Engineer: The target is an Hpt domain-containing protein from Negativibacillus massiliensis.

Target sequence: MDFLAAMESIGVDSQTVLRRFSGMEMLWKKFVFRFPEDPTYSSLEQAVLKQEDEEIERQAHALKGVAANLGFDQLSQHANQIVQLVRQRPEGYRDMIKQEWEQLKAVYQKVLDAINCCKQ

Starting antibody Fv: VH: EVQLVQSGAEVKKPGSSVKVSCKASGGTFSRGAMSWVRQAPGQGLEWMGGILPDFDFTNYAQKFQGRVTITADESTSTAYMELSSLRSEDTAVYYCARLDSILDPKSASWGQGTLVTVSS VL: NFMLTQPHSVSESPGKTVTISCTRSSGSIGDNYIYWYQQRPGSAPTTVIYRHDERPSGVPDRFSGSIDSSSNSASLTISGLKTEDEADYYCQSLDIPILQGVFGGGTKLTVL

In silico complex, binder last:
């Protein structure tokens, strides 16, 4: 699958991201292909499992930033929701984090699938 | 914390070249960015260019395009900046600066500076 | 292709508060991360603010950063001024991921 087609299949606004990369599509592609190796997702997973609120916030905030810069806006939105839940701590927030994490995990898998399709 | 150690001061004649080194210790050299910044006597900071060693990607300020070459040696965790066709206006302190992460950047680390004097 | 404009110098008394501005000539101040550096004479710069408003470990909380879209500017605020704060201060707009950085002209802070 073509790289741009793969990115748009998961909702990436390629025009906005390419503007951020000054039209350097090859550089954007290199960062996207590196994204599965970024430890932030697995670190967030461990923090959620251990219910370590400060680490959850730290890792979710990092994933929000990384995802946004690469154009993975849905992934960034889910990470941001986890950040807000840790900061605000509404009643039942730990269950809300688990629910948001499951949605984040599903979106993350879609991103990985799209990346794998265009590596071929 | 990452520490950056630069090569020693140099005195050069107009028309020659200089190559300044910057060795990083600590952190993961190849995953970050190394930038070169200069400061002429009594003047402000001026960005010259930078490198992403993992991607072998370089970007240069337009002012230095064609005269500056930035390289990295991952095996020694060392970046280099070579400036050719030196003029008296190139007399400056040359700094390297490092970011450990690109898409989630933190504080920058700075080398101690290297004085390059261009005189006839 | 833009410039960052800083005042050439600012001064204030110990214990007071100073704000150093950094105004972007074109495009939005929020388009790129803003960094602030402190440089004492004869020394390399050090980071006092990164990503608009975050402090590195070891930087006192009397240093703060902000951006303002209405004036298209960034600000470094130093409260409770100490004589050791006397230095040059530079803002930088850092275009991640292409590594391009634009520096302001620098501001000399004098603590009288």
């Amino acid at each position: 699958m073509d790289f741009l087609a793969a990115m748009e299949s998961i909702g990436v606004d390629s025009q906005t991201v390419l503007r951020r990369f000054s039209g350097m599509e090859m550089l954007w592609k290199k960062f996207v292909f590196r994204f599965p190796e970024d430890p932030t997702y697995s670190s967030l997973e461990q923090a959620v499992l251990k219910q370590e609120d400060e680490e959850i916030e730290r890792q979710a905030h990092a994933l929000k930033g990384v995802a946004a810069n690469l154009g993975f806006d849905q992934l960034s939105q889910h990470a941001n929701q986890i950040v807000q839940l840790v900061r605000q701590r509404p009643e039942g927030y730990r269950d809300m984090i688990k629910q948001e994490w499951e949605q984040l995990k599903a979106v993350y898998q879609k991103v990985l699938d799209a990346i794998n399709c265009c590596k071929q | 914390e990452v520490q950056l150690v630069q090569s020693g001061a140099e005195v050069k004649k107009p028309g020659s070249s200089v190559k300044v080194s910057c060795k990083a210790s600590g952190g993961t050299f190849s995953r970050g960015a190394m930038s070169w910044v200069r400061q002429a006597p009594g003047q402000g900071l001026e960005w010259m260019g930078g490198i992403l060693p993992d991607f072998d990607f370089t970007n240069y300020a337009q002012k230095f395009q064609g005269r500056v070459t930035i390289t990295a040696d991952e095996s020694t965790s060392t970046a280099y900046m070579e400036l050719s066709s030196l003029r008296s206006e190139d007399t400056a302190v040359y700094y390297c600066a490092r970011l450990d992460s690109i898409l989630d950047p933190k504080s920058a680390s700075w080398g101690q500076g290297t004085l390059v004097t261009v005189s006839s | 292709n833009f410039m960052l404009t800083q005042p050439h110098s600012v001064s204030e008394s110990p214990g007071k508060t100073v704000t150093i501005s950094c105004t972007r000539s074109s495009g939005s101040i929020g388009d790129n991360y803003i960094y602030w550096y402190q440089q004492r004479p004869g020394s390399a710069p050090t980071t006092v603010i990164y990503r608009h408003d975050e402090r590195p470990s070891g930087v006192p909380d009397r240093f703060s950063g902000s951006i303002d879209s209405s004036s298209n500017s960034a600000s470094l605020t130093i409260s409770g001024l100490k004589t050791e704060d006397e230095a040059d201060y530079y803002c930088q707009s850092l275009d991640i991921p292409i590594l391009q950085g634009v520096f302001g002209g620098g501001t000399k802070l004098t603590v009288l």

Analyst: All structures and binding effects here are computed estimates, with no experimental test behind them.

Engineer: Numbering sequentially along the antibody's heavy chain (HC) and light chain (LC), the first mutant has alanine in place of LC Pro97. What happens?

Analyst: This CDR-L3 proline rests against the target's Phe21 and Phe31. Predicted binding is weaker with alanine, so the starting design remains the incumbent, the best so far. Alanine reaches only Phe21, and HC Leu103 stops packing against target Asn69. The smaller side chain probably covers too little of the aromatic surface.

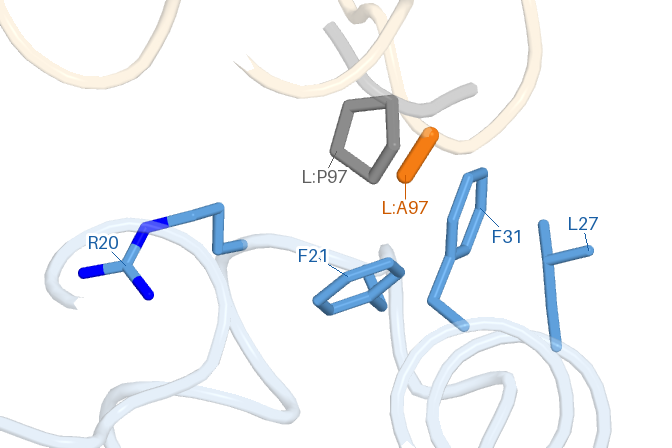
Alanine (orange) in place of LC Pro97 (gray), with target Arg20, Phe21, Leu27 and Phe31 in blue. Only one of the repeated predictions is pictured each time, with dashes for its possible hydrogen bonds; the text follows the consensus of the predictions, so the two can differ.

Engineer: What about methionine in place of HC Phe57?

Analyst: That CDR-H2 ring lies against the target's Met24 and Leu27. The mutant ranks far lower. No reliable bound arrangement emerges, so its contacts are unknown, but a flexible chain may be a poor substitute for a broad, rigid ring.

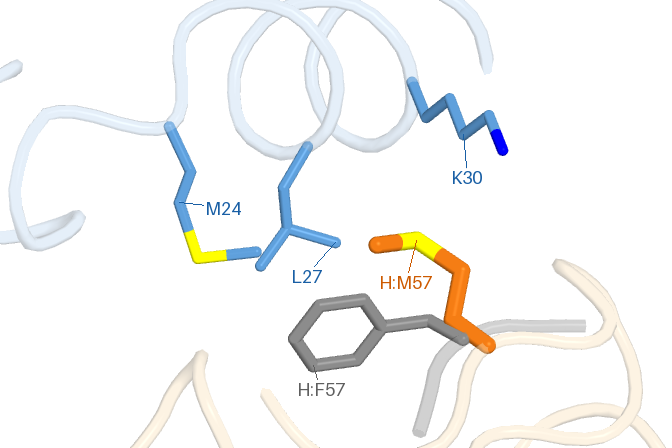
Methionine in place of HC Phe57, with target Met24, Leu27 and Lys30.

Engineer: And aspartate in place of LC Ile98?

Analyst: The isoleucine, in CDR-L3, touches target Phe21 and Met24. This replacement is predicted to be very harmful. The antibody's placement becomes uncertain, plausibly because a carboxylate is costly to bury against nonpolar side chains.

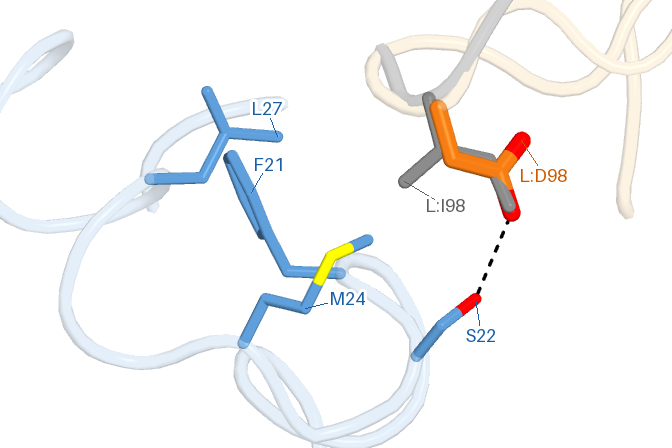
Aspartate in place of LC Ile98, with target Phe21, Ser22, Met24 and Leu27.

Engineer: How does phenylalanine in place of HC Leu103 fare?

Analyst: This CDR-H3 leucine sits among target Phe31, Val66, Asn69 and Leu70, with a backbone hydrogen bond to Asn69. Predicted binding is about the same, and leucine stays. The ring keeps Phe31 and Val66 while trading Asn69 and Leu70 for Arg34, Phe35 and Asp38, apparently an even exchange.

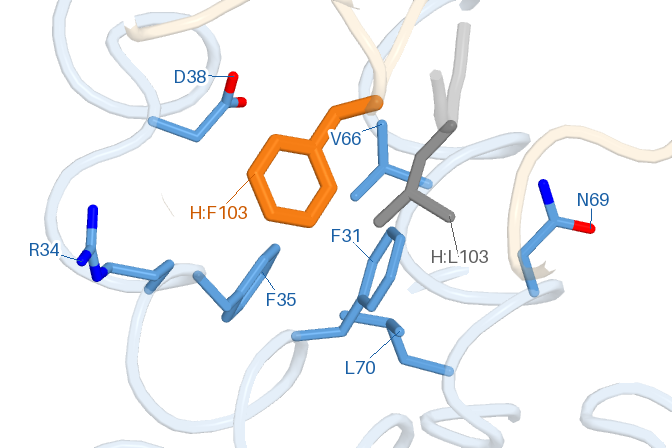
Phenylalanine in place of HC Leu103, with target Phe31, Arg34, Phe35, Asp38, Val66, Asn69 and Leu70.

Engineer: Next is isoleucine in place of HC Leu52.

Analyst: The leucine, in CDR-H2, contacts target Phe31. The mutant ranks higher and becomes the incumbent. Isoleucine touches the same ring, while elsewhere HC Arg31 gains a backbone hydrogen bond to target Arg34, HC Phe55 reaches target Leu27, and LC Pro97 meets target Arg20. Branching nearer the backbone may subtly reseat the loops, though the local contact alone does not explain the gain.

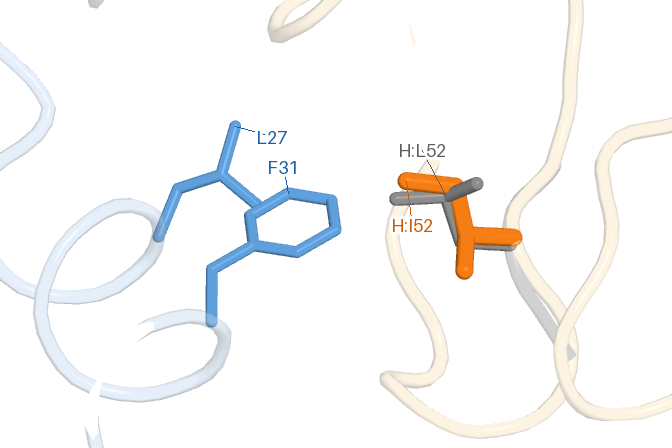
Isoleucine in place of HC Leu52, with target Leu27 and Phe31.

Engineer: What does isoleucine in place of HC Phe57 do?

Analyst: The incumbent's ring still covers target Met24 and Leu27. Predicted binding is much weaker with isoleucine. The modeled complex is too uncertain to read contacts from, but together with methionine, this suggests that being hydrophobic is not enough here.

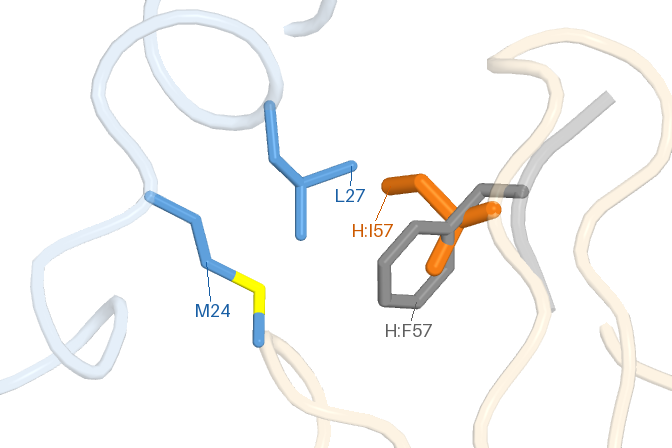
Isoleucine in place of HC Phe57, overlaid on the incumbent's pose, with target Met24 and Leu27.

Engineer: How about aspartate in place of HC Phe55?

Analyst: This CDR-H2 phenylalanine nestles against target Leu27, Lys30, Phe31 and Arg34, with a backbone hydrogen bond to Lys30. The replacement is computed to be strongly unfavorable. Aspartate forms salt bridges with Lys30 and Arg34, but loses the hydrogen bond and packs only against Lys30. HC Arg31 also loses its hold on Arg34. Exposed charge pairs seemingly cannot repay the lost aromatic packing.

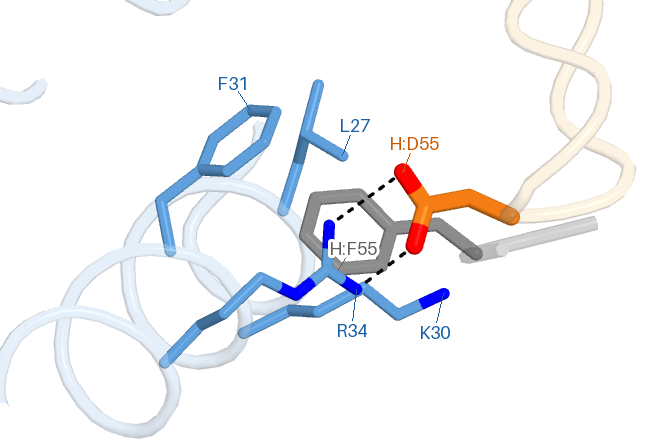
Aspartate in place of HC Phe55, with target Leu27, Lys30, Phe31 and Arg34.

Engineer: And threonine in place of HC Asp104?

Analyst: The aspartate, in CDR-H3, touches target Ala62. Threonine is predicted to be helpful and joins HC Ile52 in the incumbent. It hydrogen-bonds to target Asp38 and leans on Val66, while HC Leu103 gains target Arg34 and Asp38. That leucine's hydrogen bond to Asn69 goes, as do the contacts of HC Phe55 with Leu27 and LC Pro97 with Arg20. A neutral hydroxyl probably suits the acidic Asp38 better than another negative charge, and the methyl group suits valine.

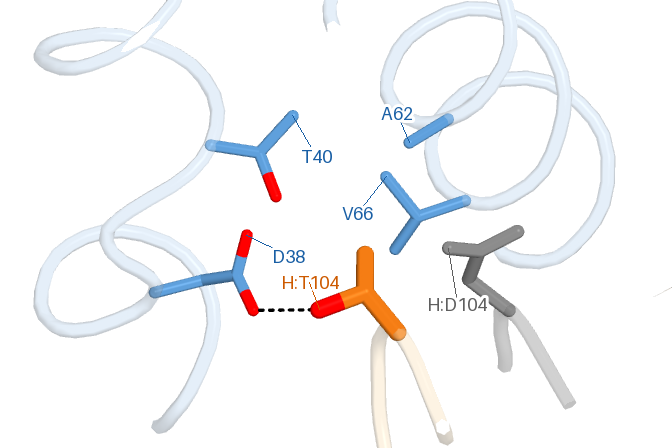
Threonine in place of HC Asp104, with target Asp38, Thr40, Ala62 and Val66.

Engineer: What comes of glutamine in place of HC Arg31?

Analyst: This CDR-H1 arginine forms a salt bridge with target Glu37. It also lies against the like-charged Arg34, making a backbone hydrogen bond to it. The mutant ranks about level, so arginine stays. Glutamine only grazes Arg34, and HC Leu103 loses target Phe31. Relief from charge repulsion may offset the lost contacts.

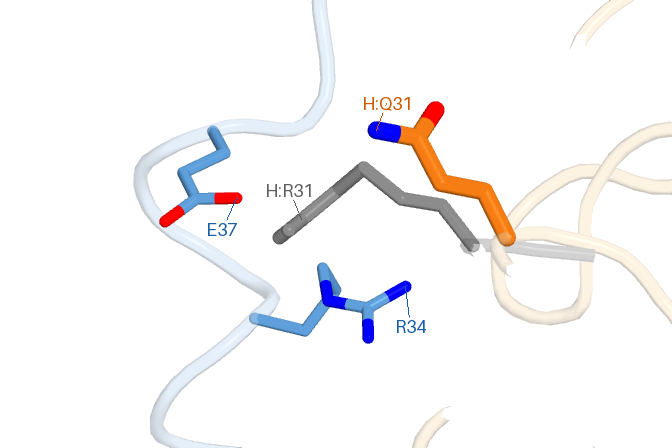
Glutamine in place of HC Arg31, with target Arg34 and Glu37.

Engineer: And lysine in place of HC Arg31, the same residue beside target Arg34 and Glu37?

Analyst: Predicted binding is essentially unchanged, and the incumbent stands. Lysine preserves the salt bridge, the packing and the backbone hydrogen bond, although HC Leu103 again slips off target Phe31. Since glutamine does as well, the position appears tolerant of long polar side chains, charged or not.

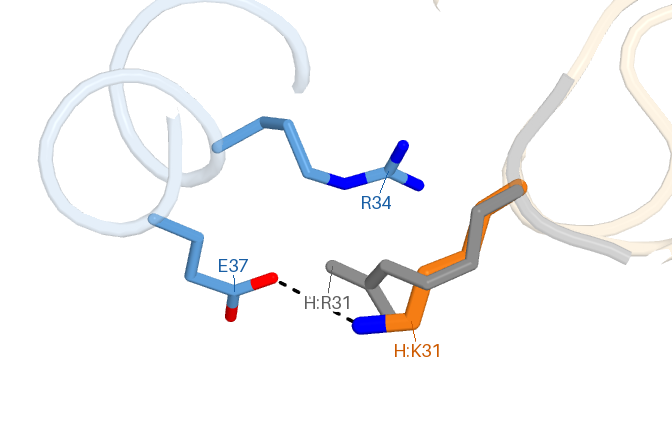
Lysine in place of HC Arg31, with target Arg34 and Glu37.

Engineer: What about phenylalanine in place of LC Ile96?

Analyst: In the incumbent, this CDR-L3 isoleucine touches target Phe31. The replacement is predicted to be harmless, but offers no gain and is not kept. The new ring meets Phe31 too, while HC Leu103 loses that contact, so the extra bulk may merely redistribute the packing.

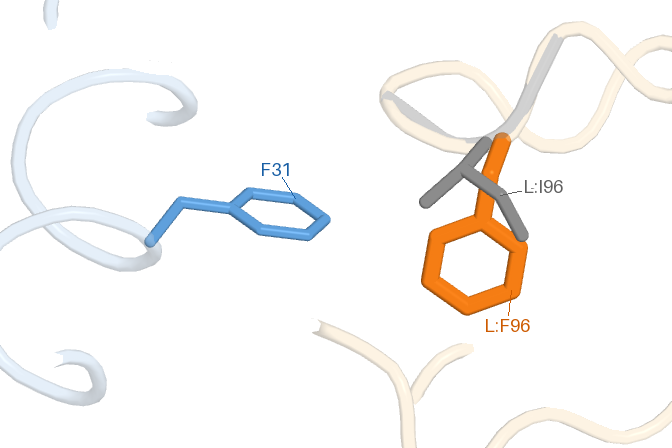
Phenylalanine in place of LC Ile96, with target Phe31.

Engineer: The next mutant has tyrosine in place of HC Asp54.

Analyst: That CDR-H2 aspartate makes a salt bridge with target Arg34. The mutant ranks lower. Tyrosine packs against Arg34 and hydrogen-bonds to it, but the charge pair disappears, along with the backbone hydrogen bond from HC Arg31. Arg34 seems to prefer a compact, negative partner at this position.

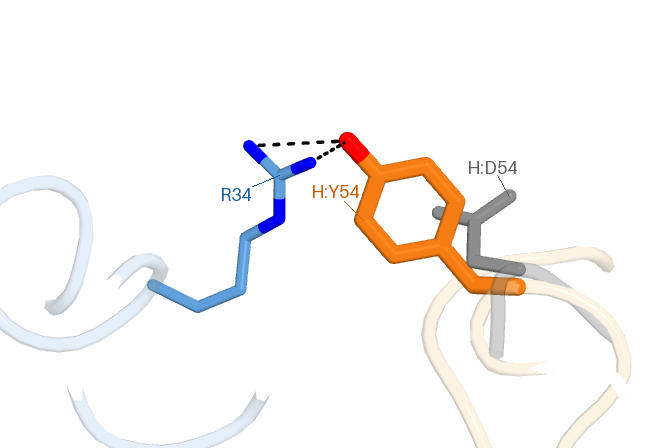
Tyrosine in place of HC Asp54, with target Arg34.

Engineer: How does glutamine in place of HC Ile52 compare?

Analyst: The isoleucine rests on target Phe31. Glutamine is computed to be neutral and is not carried forward. It only brushes target Arg34, while HC Arg31 loses its backbone hydrogen bond and HC Leu103 leaves Phe31. Possibly in compensation, HC Phe55 regains target Leu27 and LC Asp53 forms a salt bridge with target Arg87.

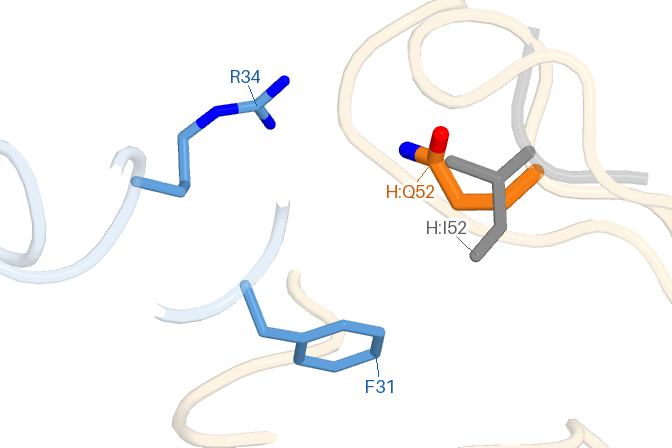
Glutamine in place of HC Ile52, with target Phe31 and Arg34.

Engineer: And valine in place of HC Ile52, at that same contact with target Phe31?

Analyst: It ranks about the same, so isoleucine remains. Valine has no consistent contact with the target. Touching Phe31 from here therefore looks dispensable in this incumbent, and isoleucine's earlier advantage over leucine may have more to do with loop shape.

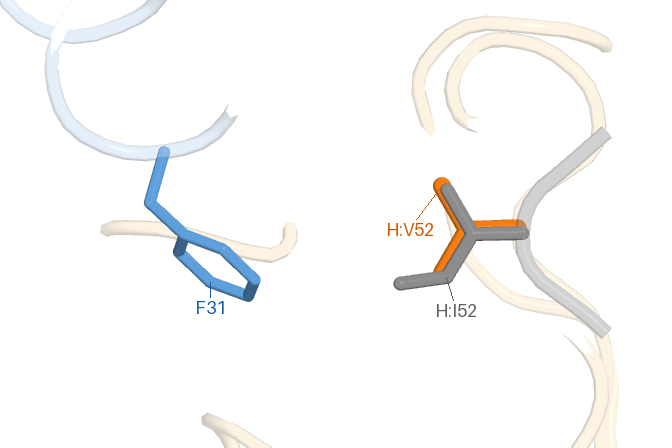
Valine in place of HC Ile52, with target Phe31.

Engineer: What happens with leucine in place of LC Pro97?

Analyst: The proline now touches only target Phe21. Predicted binding is stronger with leucine, which enters the incumbent. It spans target Arg20, Phe21, Phe31 and Asn69. A larger nonpolar side chain probably fills this space better, which also fits alanine's lower rank.

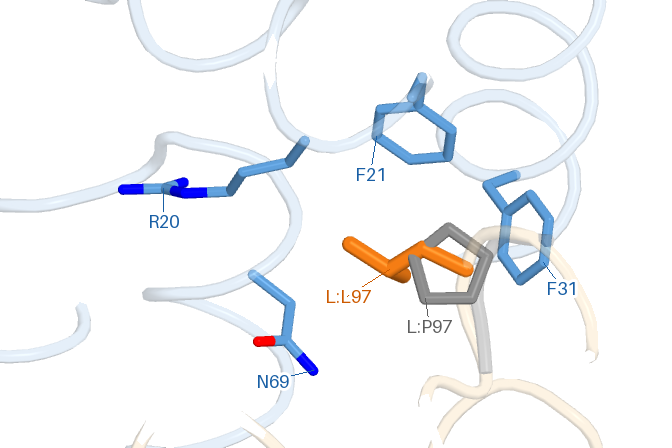
Leucine in place of LC Pro97, with target Arg20, Phe21, Phe31 and Asn69.

Engineer: On that background, what about isoleucine in place of HC Phe57?

Analyst: The ring's partners are still target Met24 and Leu27. The mutant ranks far lower, so phenylalanine stays. Isoleucine retains Leu27 but misses Met24, and HC Ile52 comes away from target Phe31. The ring's flat breadth is probably needed to cover both partners and seat the loop.

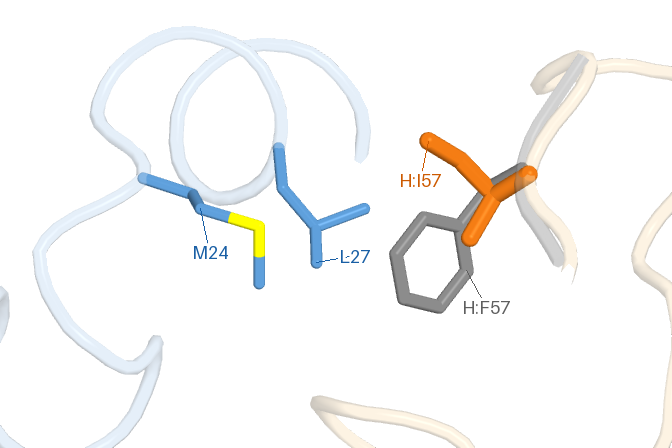
Isoleucine in place of HC Phe57, with target Met24 and Leu27.

Engineer: Which design is best overall?

Analyst: The one combining HC Ile52, HC Thr104 and LC Leu97. It ranks far higher than the start, and its interface is confidently predicted.

Final sequence: VH: EVQLVQSGAEVKKPGSSVKVSCKASGGTFSRGAMSWVRQAPGQGLEWMGGIIPDFDFTNYAQKFQGRVTITADESTSTAYMELSSLRSEDTAVYYCARLDSILTPKSASWGQGTLVTVSS VL: NFMLTQPHSVSESPGKTVTISCTRSSGSIGDNYIYWYQQRPGSAPTTVIYRHDERPSGVPDRFSGSIDSSSNSASLTISGLKTEDEADYYCQSLDILILQGVFGGGTKLTVL

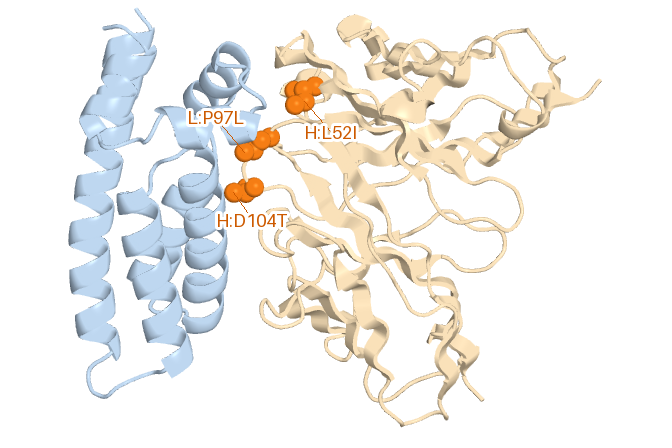
The whole final complex, with the target in pale blue, the antibody in pale orange and side chains that differ from the start as orange spheres.

Engineer: So what does this target want from a binder?

Analyst: The predictions favor broad nonpolar coverage of the target's Phe21, Met24, Leu27 and Phe31. That means aromatic rings at HC 55 and HC 57, a sizable aliphatic side chain such as leucine at LC 97, and a nonpolar one at LC 98. HC 103 accepts leucine or phenylalanine against target Phe31 and Val66.

Around that patch, they favor aspartate at HC 54 for target Arg34, and a small, neutral hydrogen-bonding residue, threonine, at HC 104 for target Asp38. The final model also pairs LC Tyr33 with target Asn69 and LC Glu54 with target Arg58, though no mutant tests either. HC 31 and LC 96 allow some latitude, as does HC 52, although isoleucine ranks above leucine there.

They argue against giving up the ring at HC 57 even for another hydrophobic residue, shrinking LC 97, or trading the charge at HC 54 for tyrosine. They also disfavor aspartate at the packing positions LC 98 and HC 55, even where it can form salt bridges.